# Side-chain chemistry at a nanobody interface with a DNA polymerase III epsilon subunit-like protein

A surface that mixes exposed hydrocarbon with charged groups poses a double problem: a binder must cover the nonpolar parts without leaving the polar ones stranded from water. The site considered here, on a DNA polymerase III epsilon subunit-like protein from the Bacteroidota/Chlorobiota group, is such a surface, with leucines and phenylalanines lying among arginines, glutamines and aspartates. The binder is a nanobody of 114 residues. All structures and binding effects described are computed estimates, which only experiment could confirm.

Target sequence: MTWTDRPLRTAPLVFFDLETTALRPDRGGRICEMAVVDQNGIRFDWCSDAASPRDDAVSRQLPTLVGHLESGIVVGHNLQFDFRFLTYEAERLALNGLDLRFVDTLGLARSLLDVPDTYQLEALLSHFDAVPRKTLHTAAGDALATRTLFWHLVEHDSLQTLSDAHVQRLQWGL

Starting nanobody: QVQLQESGGGLVQAGGSLRLSCAASGSDDDDISMGWYRQAPGKQREFVAISNLIMEIYAGSVKGRFTISRDNAKNTVYLQMNSLEPEDTAVYYCNVNEDGKDYWGQGTQVTVSA

Predicted structure:
Amino acid sequence: MTWTDRPLRTAPLVFFDLETTALRPDRGGRICEMAVVDQNGIRFDWCSDAASPRDDAVSRQLPTLVGHLESGIVVGHNLQFDFRFLTYEAERLALNGLDLRFVDTLGLARSLLDVPDTYQLEALLSHFDAVPRKTLHTAAGDALATRTLFWHLVEHDSLQTLSDAHVQRLQWGL
Amino acid sequence: QVQLQESGGGLVQAGGSLRLSCAASGSDDDDISMGWYRQAPGKQREFVAISNLIMEIYAGSVKGRFTISRDNAKNTVYLQMNSLEPEDTAVYYCNVNEDGKDYWGQGTQVTVSA
């Protein structure tokens, strides 16, 4: 029995989002918000002080963030973006490698739905008539929205296990 | 503007193999998502496979028989299709997503005879 056979409803899911100042970390982009949400709500929420753009702020938070992500199965929307920033910062700070298990709700949605325009988070939530009243472009708001989307996708196709949700593994720097 | 060129379709007997190719041009982003969809006559388009830097996802009906792969130097995605069944008969479309925008190829016909 592998861990991918674990039921989704008992798996230790952690819903994750970053906000950044630009699209690419190798072109000056910085992490400015981090959030982790679980079944009980916001587990970790950090927003940089706009008056203090020091690298030390990210360095103090990144190990805690990684601890939350490694504690469970990471669920996020378009995680290639977030993991590019995460691995860039981990390398810059000379941290230990990463070993994460994850489900990407963008990839999952593409495998389950044929939508007319886009697989962006708000558009997918609109498809399910589940857009939050207050659409927050914050890491915490988007992580909560990702949790909502995830369960709509699970119910739409009656997914049962991590394997059904196409769980993946990221090994970096090991 | 991304432009896509599929190739490799054709007629094959059940149990046979085909390899589809899709060359993407006009992209200057190295982390695009590339994938394959198919549409059989009278059916809705369905997902086949997607690949990006961190994941590969397959439709359940093709898992274990089809393999998606990429040649980043050629900006080309491939679909190796083994153990083909008549139910795999469809027009296969290459898909690229860049910056949230989907681009589609013109499609290549795959026909699997019994």

Residues are numbered sequentially along each chain, not by an antibody scheme. In the starting model, the binder's CDR2 loop lies across the target helices bearing Gln80 and Gly107 and reaches the neighbouring strands. Aspartates in CDR1 pair with the target's Arg24 and Arg84, while CDR3 meets its Arg110. Each mutant is built from, and compared with, the working design, meaning the best sequence up to that point.

## The CDR2 and CDR3 loops

For Leu53 to Phe with Glu56 to Ser, both in CDR2, predicted binding to the target is far lower. Phe53 still rests against the target's Gln80 but loses the backbone hydrogen bond that Leu53 makes to it, whereas Ser56 keeps the backbone bond to the target's Gln168. The binder's Arg45 also loses its salt bridge to Asp114, and its Met55 leaves Gly107. The ring may unsettle the loop, but the pair cannot be separated here.

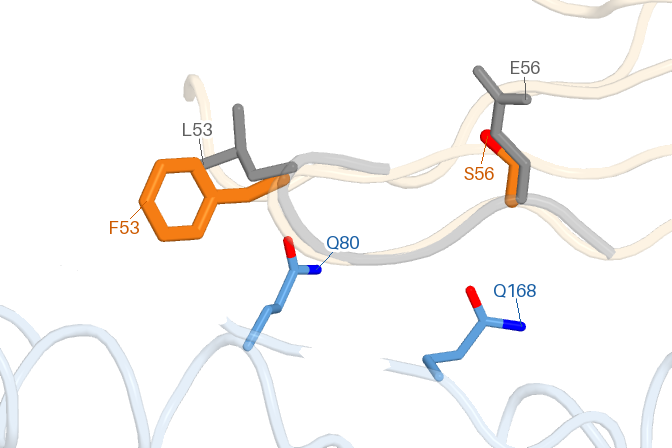
Leu53 to Phe and Glu56 to Ser near Gln80 and Gln168, with old side chains in gray, new ones in orange and target residues in blue. Here and below, any dashes link polar atoms that lie close in one sampled model; the text goes by what most predictions agree on, which may be fewer bonds.

In this binder, Glu56 to Ile does not appreciably alter predicted binding. The hydrogen bond to the target's Gln168 comes from the main chain, which isoleucine supplies just as glutamate does. With no advantage gained, the working design keeps Glu56.

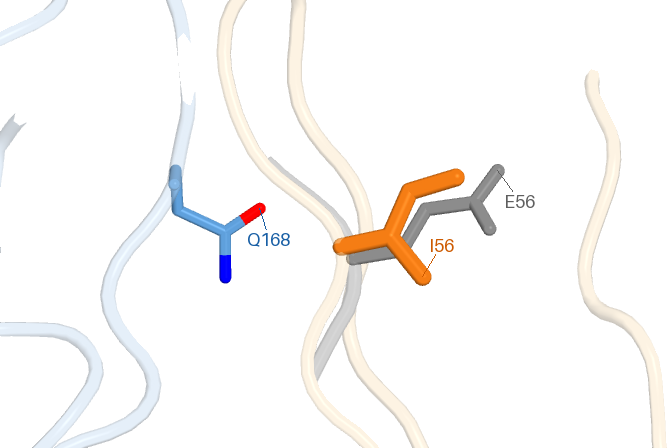
Glu56 to Ile beside the target's Gln168.

Modelled binding, given Asn97 to Trp and Asp102 to Trp in CDR3, drops sharply. Asn97 normally lies against the target's Arg110 and Asp102 forms a salt bridge with it, but the mutant yields no reliable bound structure. Exchanging a complementary charge and a small amide for bulky indoles plausibly spoils this corner.

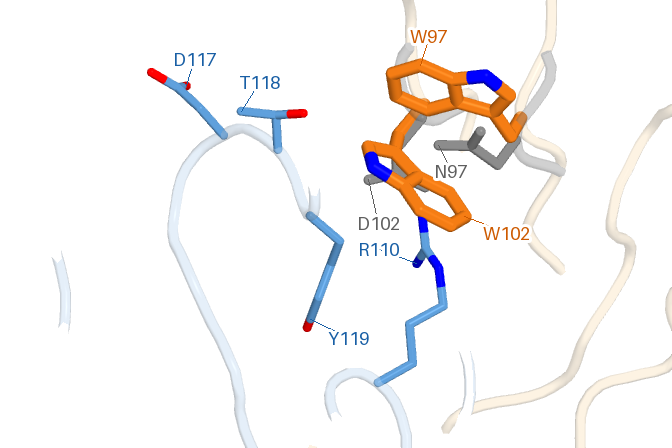
Asn97 to Trp and Asp102 to Trp, laid onto the earlier design's pose, with the target's Arg110, Asp117, Thr118 and Tyr119.

Once Leu53 to Arg and Gly100 to Asn are in the sequence, affinity is expected to be higher. Arg53 keeps the backbone bond to the target's Gln80, adds a side-chain bond to that residue's main chain, and lies against Arg84 despite their like charges. In CDR3, Asn100 settles on the target's Gln120, which glycine only grazes, and the binder's Asp29 gains a salt bridge to Arg84. Either substitution could be responsible, and both enter the working design.

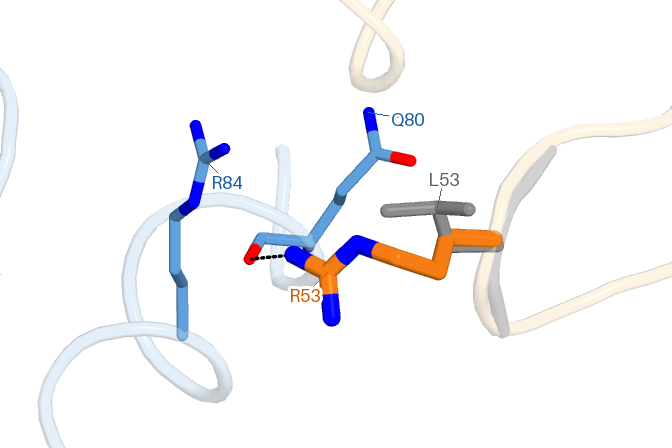
Leu53 to Arg beside the target's Gln80 and Arg84.

## The nonpolar stretch of CDR2

For Ile57 to Met, predicted binding is much lower. Both side chains touch the target's Gly107 and His166, so the contacts alone do not explain the loss. Glycine leaves a shallow opening on a helix surface, and compact, branched isoleucine may fit it better than flexible methionine.

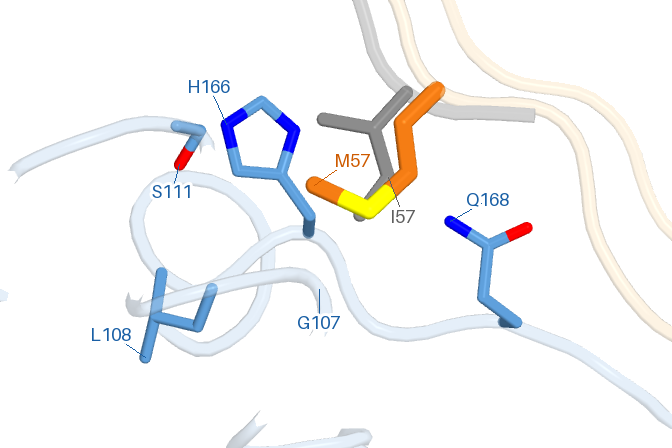
Ile57 to Met among the target's Gly107, Leu108, Ser111, His166 and Gln168.

Combining Ile54 to Leu with Ile57 to Met greatly reduces predicted binding. Ile54 ordinarily sits among the target's Leu79, Gln80, Phe83 and Phe102, but this mutant cannot be placed on the target with confidence. Since Met57 is already costly alone, the result says little about Leu54.

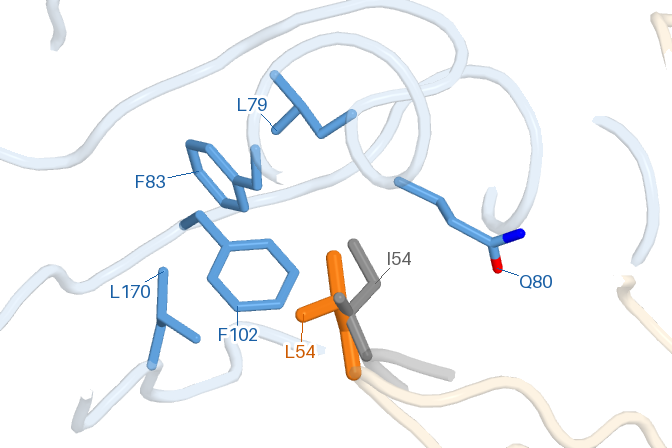
Ile54 to Leu with the target's Leu79, Gln80, Phe83, Phe102 and Leu170.

Computed binding, given Met55 to Trp, rises. Methionine covers the target's Asp104, Gly107 and Gln168; tryptophan keeps these, extends to Phe102 and hydrogen-bonds to Asp104. An indole seems well suited to this boundary, offering a broad nonpolar face together with an NH donor for the carboxylate. The binder's Ile50 also comes against Arg110, although its Asp29 loses the bridge to Arg84 and its Asp31 no longer packs there. Trp55 joins the working design.

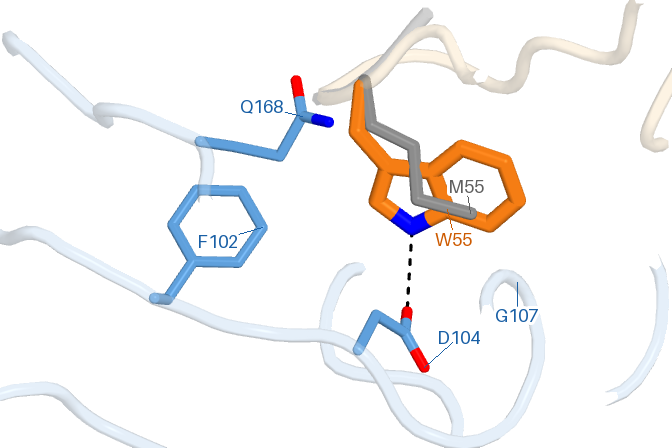
Met55 to Trp with the target's Phe102, Asp104, Gly107 and Gln168.

## CDR1 and the flank of CDR2

With Asp31 to Thr in CDR1 and Glu56 to Thr in place, affinity is expected to be far lower. Thr31 retains the backbone bond to the target's Gln80 and touches Arg84, but cannot reproduce aspartate's salt bridge to it. Thr56 keeps the backbone bond to Gln168. The lost ion pair is a plausible contributor, evidently not offset by the binder's Arg53 moving away from the like charge of Arg84.

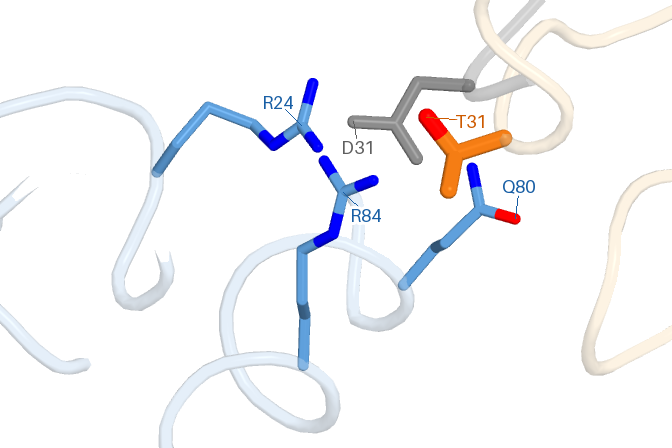
Asp31 to Thr near the target's Arg24, Gln80 and Arg84.

For Glu56 to Ile, now made in the design carrying Arg53, Trp55 and Asn100, predicted binding is lower. The backbone bond to the target's Gln168 survives, and no change in contacts accounts for the decline. A substitution that is neutral in one sequence evidently need not stay neutral when its neighbours change.

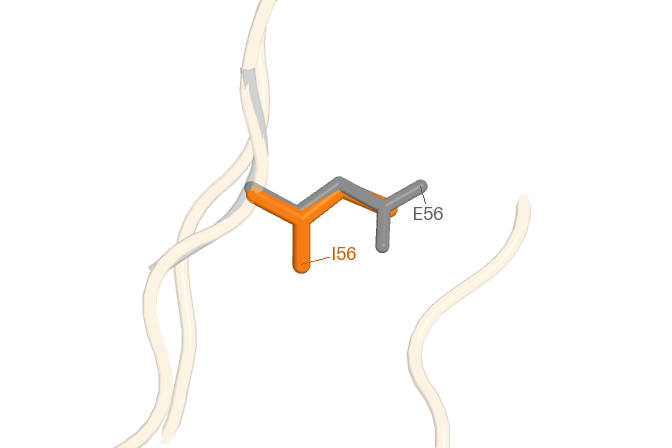
Glu56 to Ile, with no target residue close enough to be drawn.

In this binder, Tyr58 to Glu strongly reduces predicted binding. Either residue only brushes the target's His166, so direct contact offers no explanation. The tyrosine may support the shape of CDR2, or the added negative charge may be unfavorable here.

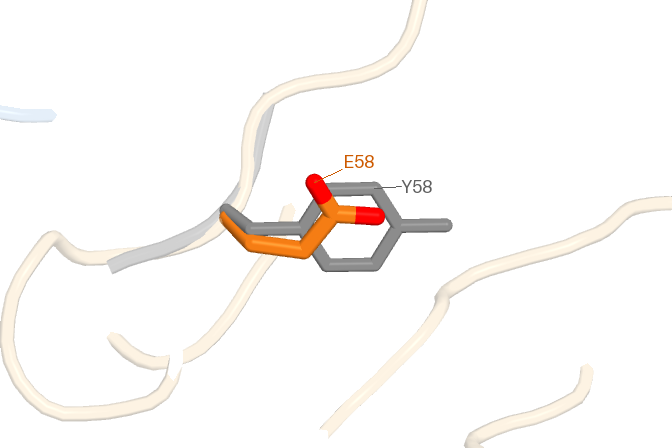
Tyr58 to Glu, with no target residue near enough to appear.

Modelled binding, given Ile57 to Thr and Tyr58 to Thr, drops steeply. Thr57 keeps the target's Gly107 but loses His166, and Thr58 merely skims Ser111. The whole nanobody shifts: its Phe47 leaves Ser111, its Ile50 leaves Arg110, and its Asp30 loses a salt bridge to Arg84. New bridges from the binder's Asp29 to Arg24 and Arg84, and renewed packing of its Asp31 on Arg84, do not compensate. The smaller, polar pair may be unable to hold this flank in place.

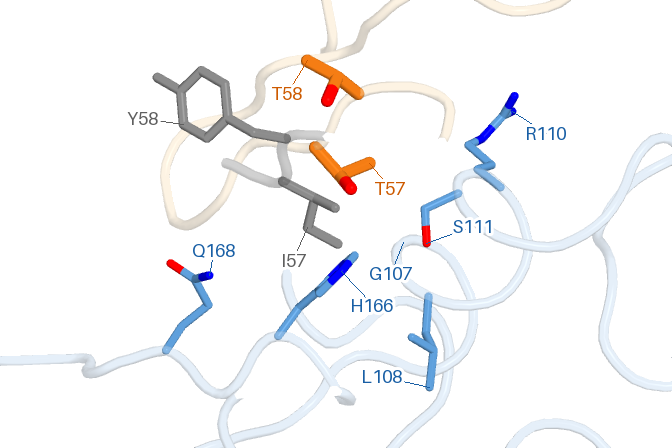
Ile57 to Thr and Tyr58 to Thr with the target's Gly107, Leu108, Arg110, Ser111, His166 and Gln168.

Once Ile57 to Tyr is in the sequence, affinity is expected to be much lower. Tyrosine keeps the target's Gly107 and His166, adds Leu108 and Ser111, and hydrogen-bonds to the main chain of Asp104, while the binder's Asn97 loses touch with Arg110. Wider contact thus need not mean a better fit. As with methionine, the site appears to prefer the shape of isoleucine.

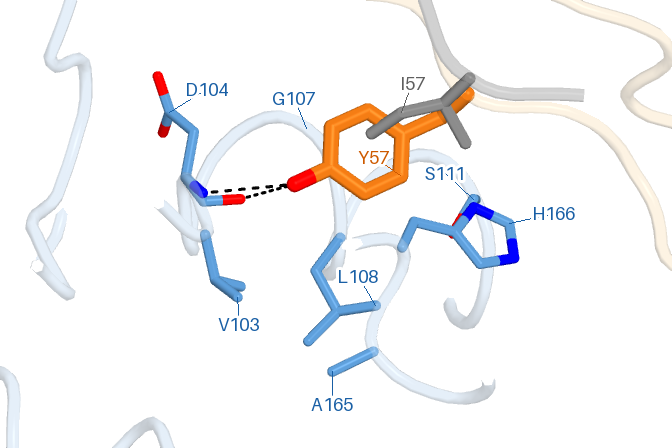
Ile57 to Tyr among the target's Asp104, Gly107, Leu108, Ser111 and His166.

For Glu56 to Thr alone, predicted binding is lower. The backbone bond to the target's Gln168 persists, but the binder's Ile50 comes away from Arg110. Threonine and isoleucine both remove a charge and branch close to the main chain, and either feature might matter in the present loop. This substitution may also explain part of the loss seen alongside Thr31.

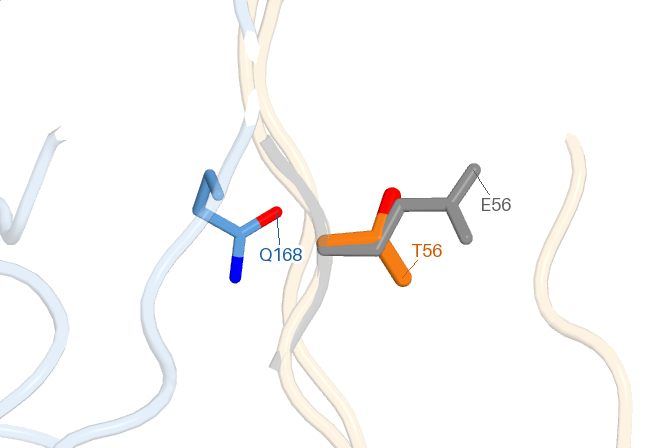
Glu56 to Thr beside the target's Gln168.

Together, Ile57 to Val, Asn97 to Ser and Asp102 to Pro reduce predicted binding severely. No dependable complex emerges. The substitutions shorten the side chain over the target's Gly107 and His166, trim the one against Arg110 and remove the charge paired with that arginine, so the loss cannot be assigned to any one of them.

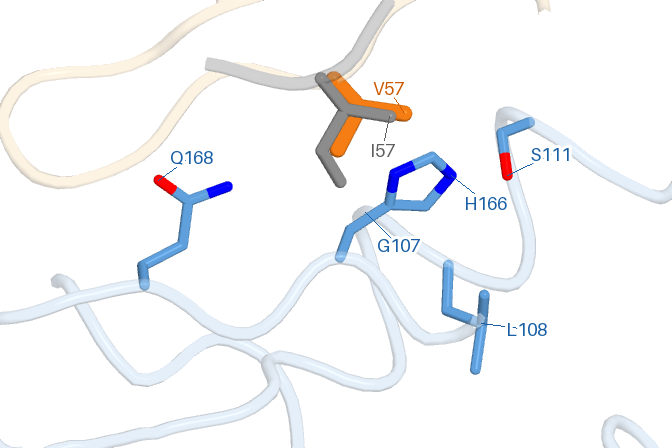
Ile57 to Val with the target's Gly107, Leu108, Ser111, His166 and Gln168.

## Around the target's Gln80 and Arg110

Computed binding, given Ser33 to Ile, Arg53 to Asp and Ile54 to Leu, rises. In CDR1, Ile33 rests on the target's Leu106, where serine makes no steady contact. Asp53 preserves the backbone bond to Gln80 and removes the positive charge beside Arg84, while Leu54 occupies the same cluster as isoleucine. The binder's Asn52 and Asn95 gain hydrogen bonds to Gln80 and Arg110 respectively, although its Asp31 leaves Gln80 and its Asp30 loses a bridge to Arg84. Added nonpolar contact and relieved repulsion are both reasonable explanations, but neither is isolated. All three substitutions pass into the working design.

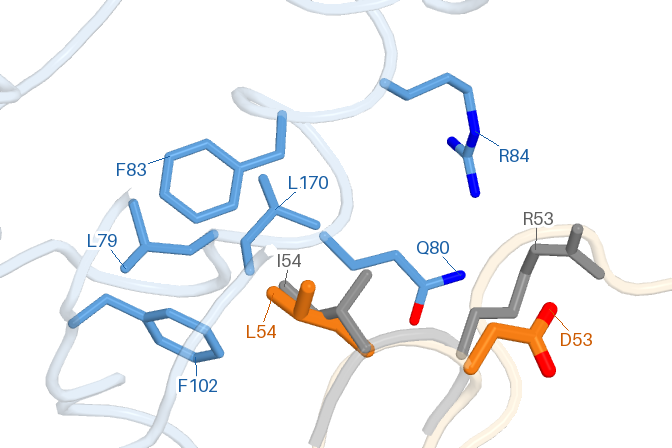
Arg53 to Asp and Ile54 to Leu with the target's Leu79, Gln80, Phe83, Arg84, Phe102 and Leu170.

Once Asn52 to Phe, Asn95 to Gly and Asn97 to Asp are in the sequence, affinity is expected to be far lower. The bound arrangement becomes too uncertain to interpret. Phenylalanine and glycine lack the amides that bond to the target's Gln80 and Arg110, and any attraction between Asp97 and that arginine is apparently insufficient to make up for the other changes.

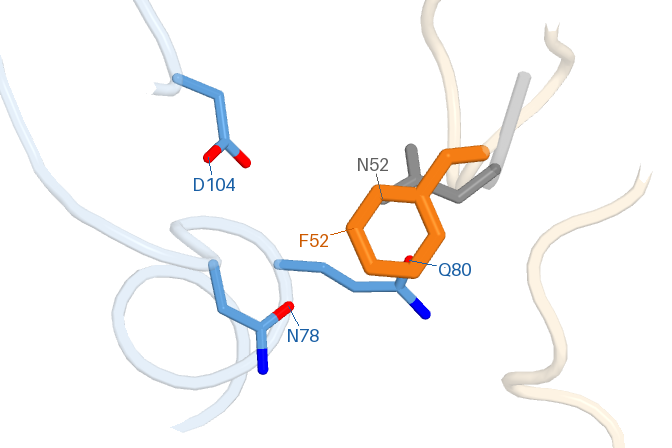
Asn52 to Phe, laid onto the earlier design's pose, with the target's Asn78, Gln80 and Asp104.

For Ile50 to Tyr, Ile57 to Arg and Asn97 to Asp, predicted binding is again much lower. The model finds no trustworthy placement. In the working design, Ile50 and Asn97 lie against the target's Arg110, and Ile57 against Gly107 and His166. A long, charged residue at 57 is a likely liability given the other results there, though its share is unknown.

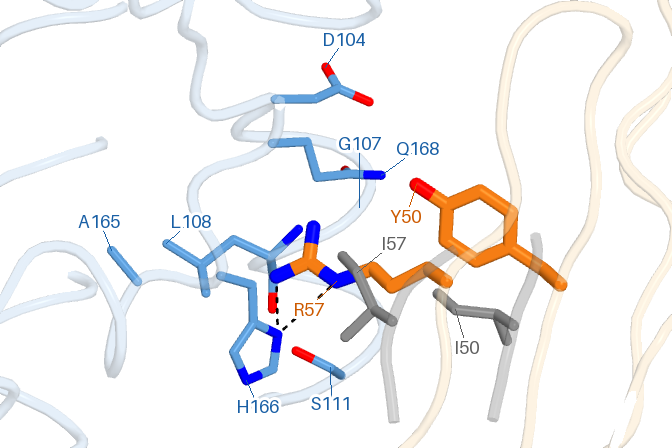
Ile50 to Tyr and Ile57 to Arg near the target's Asp104, Gly107, Leu108, Ser111, His166 and Gln168.

In this binder, Asn52 to Tyr greatly reduces predicted binding. Tyrosine still touches the target's Gln80 but trades the hydrogen bond to it for one to the main chain of Gly107. The binder's Leu54 withdraws from Leu79, Gln80 and Phe83 toward Leu170, while its Asp53 and Trp55 pick up contact with Gln80 and Leu79 respectively. The ring seems to lever the loop out of its nonpolar seat, which would also fit the result for the Phe52 mutant.

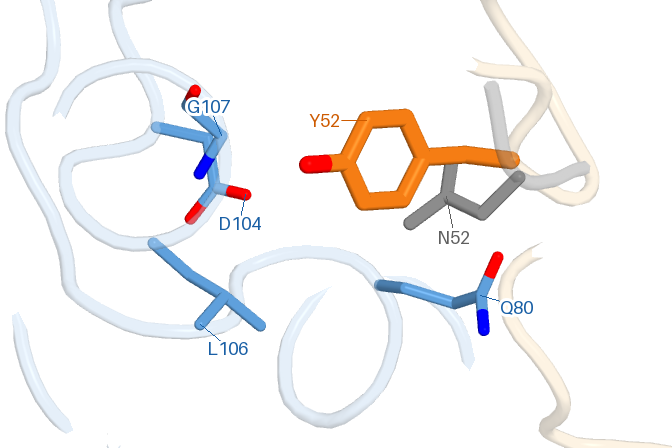
Asn52 to Tyr with the target's Gln80, Asp104, Leu106 and Gly107.

## The assembled interface

The best design overall carries Ser33 to Ile, Leu53 to Asp, Ile54 to Leu, Met55 to Trp and Gly100 to Asn. Its predicted binding is far better than that of the starting nanobody, and its interface is modelled with confidence.

Final nanobody: QVQLQESGGGLVQAGGSLRLSCAASGSDDDDIIMGWYRQAPGKQREFVAISNDLWEIYAGSVKGRFTISRDNAKNTVYLQMNSLEPEDTAVYYCNVNEDNKDYWGQGTQVTVSA

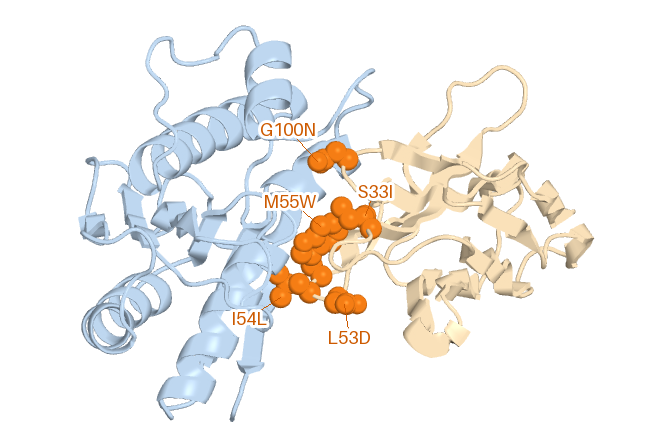
The whole final complex, with the target in pale blue, the binder in pale orange and side chains that differ from the start as orange spheres.

The predictions favor a closely fitted CDR2 at the centre of the interface. Binder position 54 suits an aliphatic residue among the target's Leu79, Phe83 and Phe102. Position 55 favors tryptophan, which combines packing with a hydrogen bond to Asp104 and is the only retained substitution whose benefit is shown alone. Position 57 favors isoleucine over Gly107 and His166, and position 52 a small amide directed at Gln80. The binder's Glu56 and Tyr58 are best kept, although their side-chain contacts do not show why.

Around this centre, the models favor acidic partners for the target's arginines: Asp30 for Arg24, Asp31 for Arg84 and Asp102 for Arg110, the last supported by the binder's Ile50, Asn95 and Asn97. Ile33 against Leu106, Asp53 beside Gln80, and Asn100 against Thr118 and Gln120 belong to the favored combination, without individual proof. The changes to avoid, on these predictions, are aromatic bulk at 52, longer or larger side chains at 57, an acid at 58, and combinations that strip the polar partners from Arg84 or Arg110.